The target is an ArsR-type helix-turn-helix domain protein from Hyphomicrobiales, and the binder is a 126-residue nanobody.

Target sequence: MPSPAPDIEIAALGPAEIRSAAEVFKGLGHDGRLAALAFLADGEKSVGDICDHLHLNQPATSQILAALRASRLVAFRRDGKNVLYQLAAPELADLIRIAGRLKF

Starting nanobody: QVQLQESGGGLVAAGGSLRLSCAASGNTSSINSMGWYRQAPGKERELVASILRGGATHYADSVKGRFTISRDNAKNTVYLAMASLKPEDTAVYYCAAANSPQDEVIYTDPEDYDYWGQGTQVTVSS

Residues are numbered sequentially along each chain, without an antibody scheme. The nanobody's CDR3 lies along a target strand, where its Glu104 and Ile106 form backbone hydrogen bonds with the target's Phe76. Nearby, CDR3 also meets Arg72, Ala75 and Gln86. In CDR2, Ala56 and Thr57 reach the target's Gln86 and Ala88, while His58 hydrogen-bonds to Arg77.

All the structures and effects described here are computed predictions, not measurements. Each variant is compared with the reference, the best design up to that point, and every mutation is in the nanobody.

Val105→Glu, in CDR3, is predicted to boost binding. Valine rests against the target's Phe76, and glutamate keeps that contact while adding a salt bridge to Arg78. Gln102 and Asp103 lose their contacts with the target, but a longer, polar side chain seems to suit this spot between a ring and a charge. This variant becomes the reference.

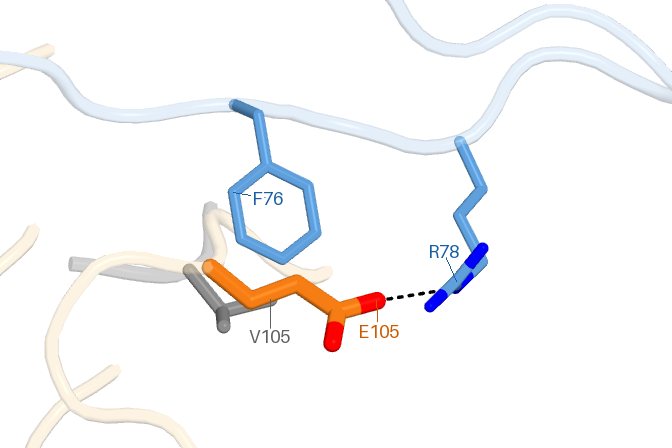
Val105→Glu beside Phe76 and Arg78, with the old side chain in gray, the new one in orange and target residues in blue. The close-ups each come from a single predicted structure, whose polar contacts are dashed; the text follows the consensus of the predictions, so the two can differ.

Ile106→Ala is computed to be highly unfavorable. Isoleucine sits against the target's Ala75 while its backbone pairs with Phe76, and with alanine no reliable binding arrangement emerges. The missing hydrophobic bulk probably helps hold the loop against the strand.

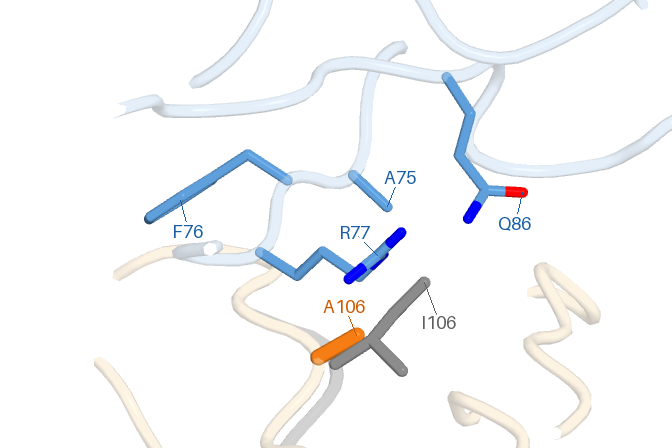
Ile106→Ala with the target's Ala75, Phe76, Arg77 and Gln86.

Ala56→Ser/Glu105→Leu is predicted to diminish binding. In CDR2, serine hydrogen-bonds to the backbone of the target's Ala88, but alanine's contact with Gln86 and its backbone pairing with Ala88 disappear. Leucine still touches Phe76 and cannot form the salt bridge to Arg78. Either mutation could be responsible.

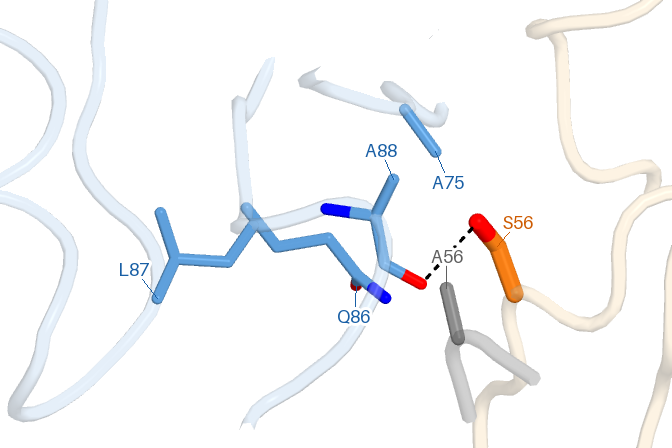
Ala56→Ser near the target's Ala75, Gln86, Leu87 and Ala88.

Glu105→Tyr is predicted to destabilize the complex. Tyrosine spreads over the target's Phe76, Arg77 and Arg78, giving up the salt bridge. Despite its wider reach, a rigid ring appears to fit here less well than a flexible polar chain.

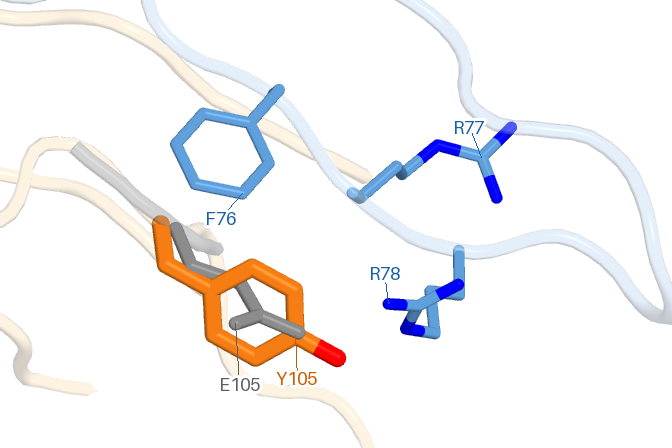
Glu105→Tyr beside the target's Phe76, Arg77 and Arg78.

With His58→Tyr/Ile106→Asp, predicted binding drops sharply. The reference uses histidine to hold the target's Arg77 and isoleucine to cover Ala75, whereas this variant cannot be placed with confidence. A charge at a hydrophobic contact is a plausible cause, though the two mutations are not separated.

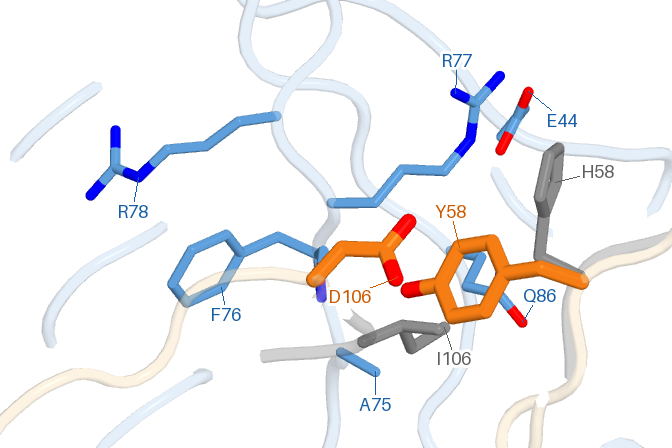
His58→Tyr/Ile106→Asp laid onto the earlier design's pose, near the target's Glu44, Ala75, Phe76, Arg77, Arg78 and Gln86.

Asp103→Gln leaves predicted binding essentially unchanged. This CDR3 aspartate has no consistent partner in the reference, and glutamine reaches the target's Arg72 with a hydrogen bond. That bond may gain little over bonding to water, and the mutation is not kept.

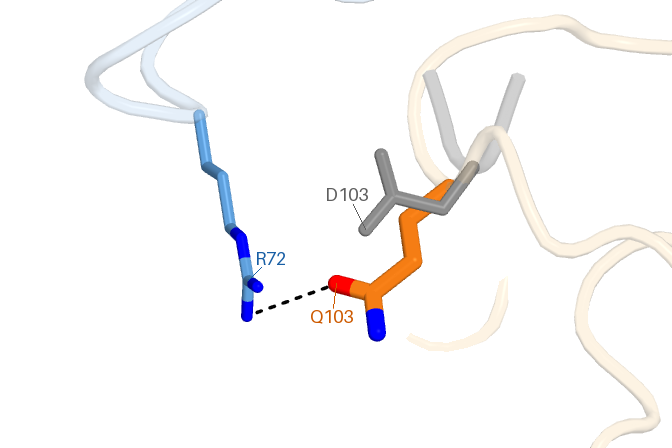
Asp103→Gln next to the target's Arg72.

Asp103→Trp/Glu105→Gly is predicted to destabilize the complex severely. Tryptophan adds bulk where aspartate makes no lasting contact, and glycine removes the side chain that engages the target's Phe76 and Arg78. Glycine may also loosen the loop, but with no dependable pose the cause stays uncertain.

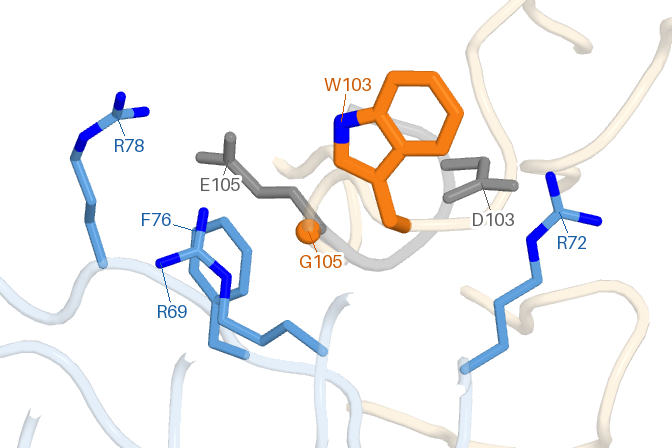
Asp103→Trp/Glu105→Gly with the target's Arg69, Arg72, Phe76 and Arg78.

Ile106→Ser is computed to be strongly unfavorable too, and again the nanobody finds no convincing placement. Small and polar, serine is presumably a poor substitute for isoleucine's hydrophobic contact with the target's Ala75.

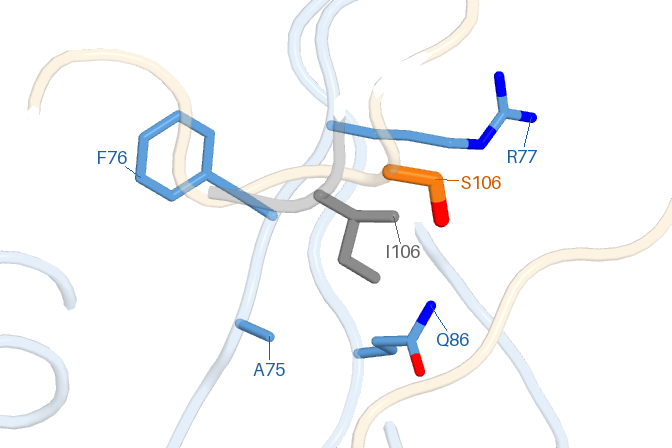
Ile106→Ser laid onto the earlier design's pose, by the target's Ala75, Phe76, Arg77 and Gln86.

Farther along CDR3, Thr108→Trp is predicted to diminish binding. Threonine only grazes the target's Arg77 and Arg78, and tryptophan merely brushes Arg78. The large ring gains no real interface, but these faint contacts do not explain the loss.

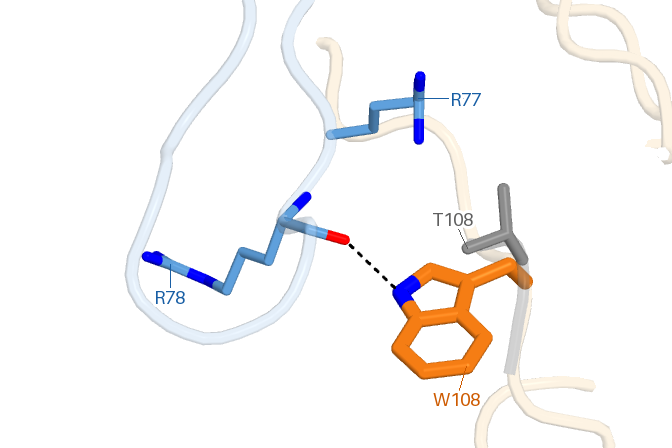
Thr108→Trp near the target's Arg77 and Arg78.

Glu105→Gln is computed to be about neutral. Glutamine keeps the contact with the target's Phe76 and loses the salt bridge to Arg78. This suggests that glutamate's shape and polarity matter more than its charge. The reference retains glutamate.

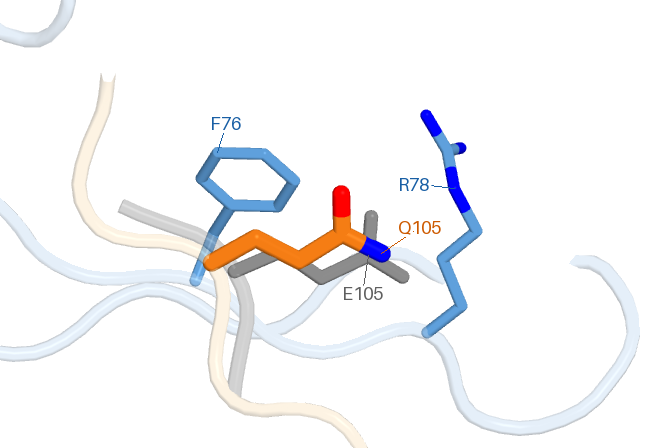
Glu105→Gln beside the target's Phe76 and Arg78.

Glu104→Thr is predicted to stabilize the complex. In the reference, this glutamate contributes only its backbone hydrogen bond to the target's Phe76. Threonine preserves the bond and nestles against Arg69, Arg72 and Phe76, while the neighboring Asp103 comes into contact with Arg72. A compact, β-branched residue favors an extended backbone, which may help the loop settle here. This is the new reference, carrying Thr104 and Glu105.

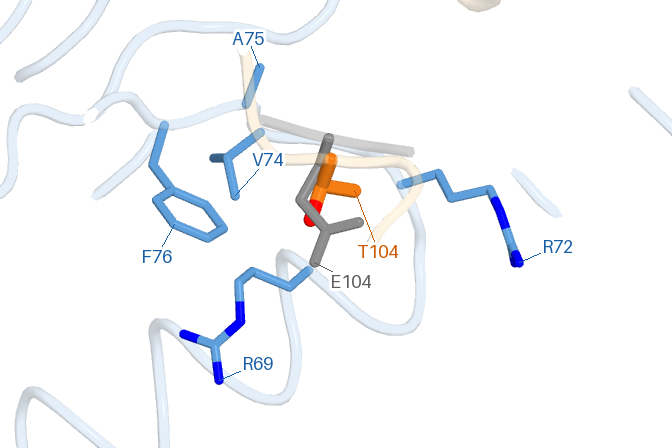
Glu104→Thr among the target's Arg69, Arg72, Val74, Ala75 and Phe76.

Ile106→Trp is predicted to diminish binding greatly. Tryptophan keeps the backbone bond and the Ala75 contact, and extends onto the target's Phe76, Arg77 and Gln86. Meanwhile the nanobody's His58 loses both its hydrogen bond and its packing with Arg77. The ring seems to crowd out an existing interaction.

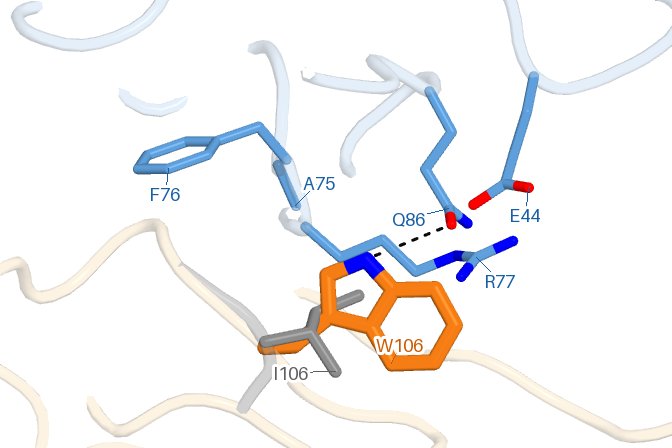
Ile106→Trp with the target's Glu44, Ala75, Phe76, Arg77 and Gln86.

In CDR2, Gly55→Thr makes little difference to predicted binding. Glycine hardly reaches the target's Ala88, while threonine hydrogen-bonds to its backbone. The bond may just offset the cost of restricting a flexible loop position, and glycine stays.

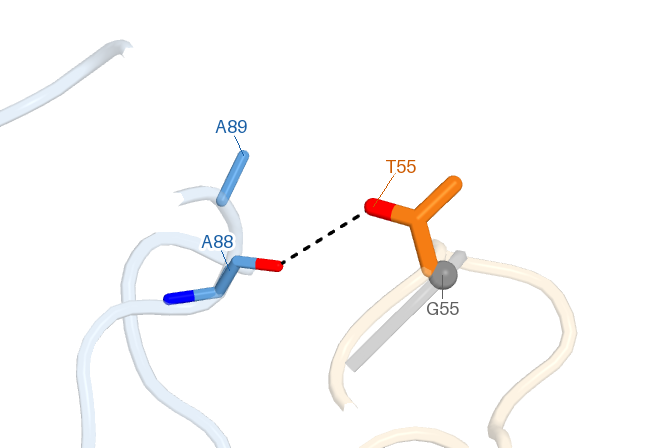
Gly55→Thr near the target's Ala88 and Ala89.

Gln102→Asp/Asp103→Leu is also computed to be roughly neutral. At 102, aspartate turns a glancing contact with the target's Phe76 into a closer one. At 103, leucine gives up the salt bridge that aspartate now makes with Arg72, and Thr104 loses touch with that arginine too. Gains and losses may cancel, and the pair is not adopted.

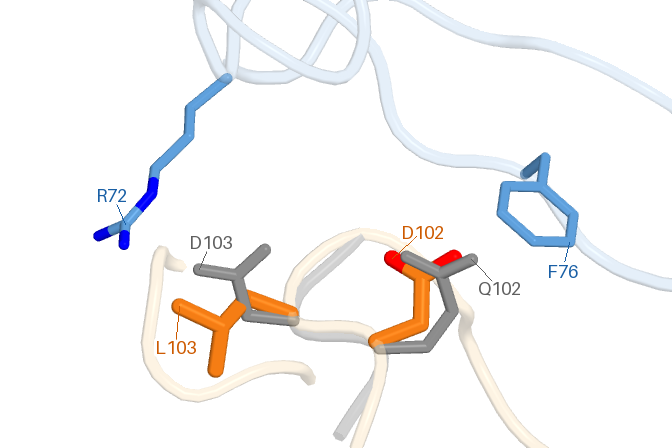
Gln102→Asp/Asp103→Leu beside the target's Arg72 and Phe76.

Asp103→Ser is computed to be unfavorable. Serine makes no lasting contact, so aspartate's packing and salt bridge with the target's Arg72 both vanish. Gln102 picks up a hydrogen bond to Arg72 and Ile106 meets Gln86, apparently without compensating. Since variants with glutamine or leucine hold level, serine's small size may matter as well as the lost charge.

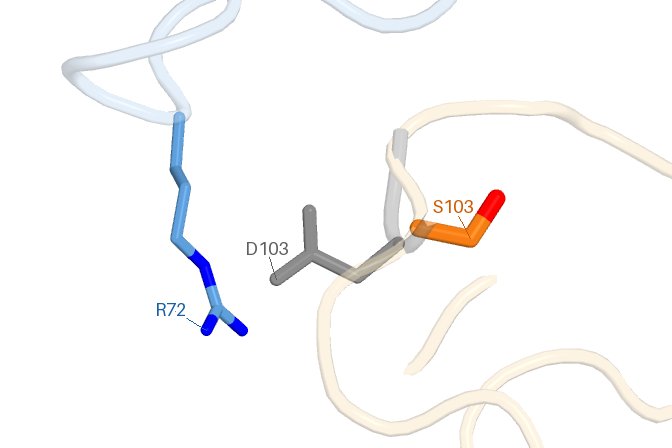
Asp103→Ser next to the target's Arg72.

His58→Tyr/Thr104→Val has no appreciable effect on predicted binding. Tyrosine lies against the target's Arg77 without histidine's hydrogen bond. Valine reproduces threonine's contacts with Arg69, Arg72 and Phe76, backbone bond included, which suggests that shape counts for more than the hydroxyl. The tolerance of Tyr58 here also points to Asp106 as the likelier problem in the earlier pair. The reference is unchanged.

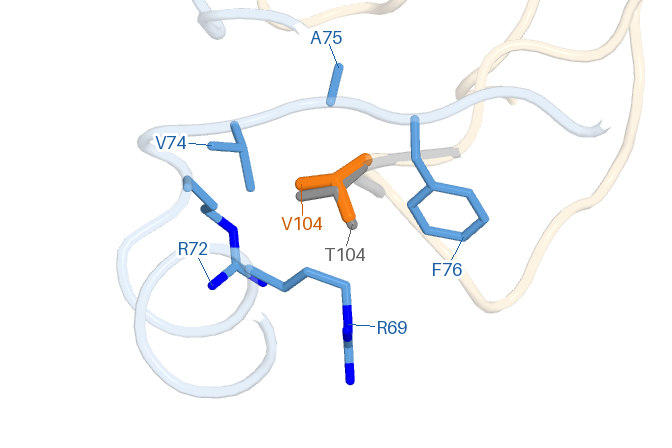
Thr104→Val among the target's Arg69, Arg72, Val74, Ala75 and Phe76.

Gly54→Leu/Gln102→Asp is predicted to boost binding. In CDR2, leucine lays a hydrophobic side chain against the target's Ala88, which glycine scarcely reaches. Asp102 again closes in on Phe76, while Thr104 loses its packing on that residue. Neither mutation is tested alone, so the gain belongs to the pair, and both enter the reference.

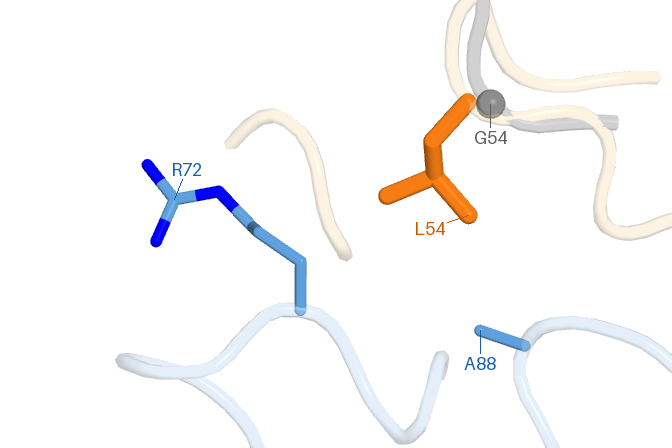
Gly54→Leu with the target's Arg72 and Ala88.

Ile106→Phe is predicted to destabilize the complex substantially. Phenylalanine keeps the Ala75 contact and the backbone bond to Phe76, and also presses on the target's Arg77 and Gln86. As with tryptophan, His58 loses its hydrogen bond to Arg77. That bond seems dispensable in the Tyr58/Val104 variant, so its loss is probably a symptom of a ring too bulky for the site.

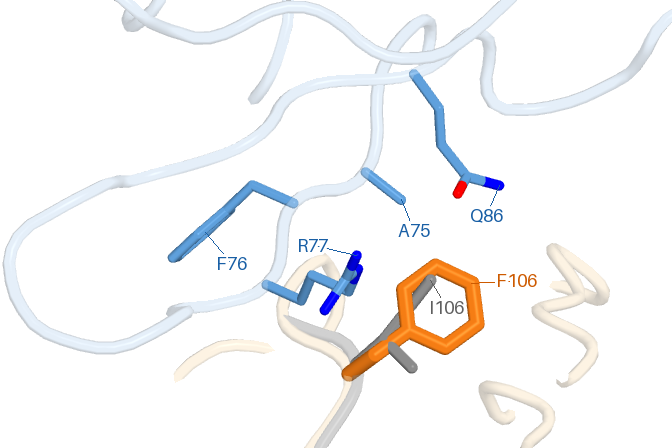
Ile106→Phe with the target's Ala75, Phe76, Arg77 and Gln86.

The best design overall carries Gly54→Leu/Gln102→Asp/Glu104→Thr/Val105→Glu. It is predicted to bind far better than the starting nanobody, with a confidently modelled interface.

Final nanobody: QVQLQESGGGLVAAGGSLRLSCAASGNTSSINSMGWYRQAPGKERELVASILRLGATHYADSVKGRFTISRDNAKNTVYLAMASLKPEDTAVYYCAAANSPDDTEIYTDPEDYDYWGQGTQVTVSS

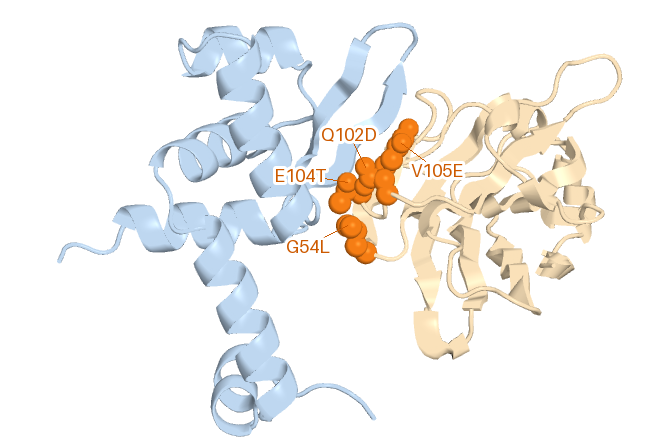
The whole final complex, with the target in pale blue, the nanobody in pale orange and side chains that differ from the start as orange spheres.

For this target, the predictions favor a CDR3 that pairs its backbone with Phe76 through nanobody positions 104 and 106. Position 106 needs a medium-sized, branched hydrophobic side chain against the target's Ala75, and every replacement tried for isoleucine fares far worse. Position 104 prefers a compact, β-branched residue near the target's Arg69, either threonine or, apparently, valine. Position 105 does best with a long polar side chain, glutamate or glutamine, lying on Phe76 near Arg78. Aspartate at 103 pairs well with the target's Arg72, although other side chains can be tolerated.

CDR2 supplies the rest of the interface, with His58 against the target's Arg77, the Thr57 backbone bonded to Gln86, and Ala56 and Leu54 on Ala88. Leu54 is favored in combination with Asp102, which sits on Phe76.

The predictions argue against small, polar or aromatic residues at 106, tyrosine at 105, serine at 103 and tryptophan at 108. They also give little reward for an isolated extra hydrogen bond or for more contact alone, and instead favor side chains that fit the available space without displacing their neighbors.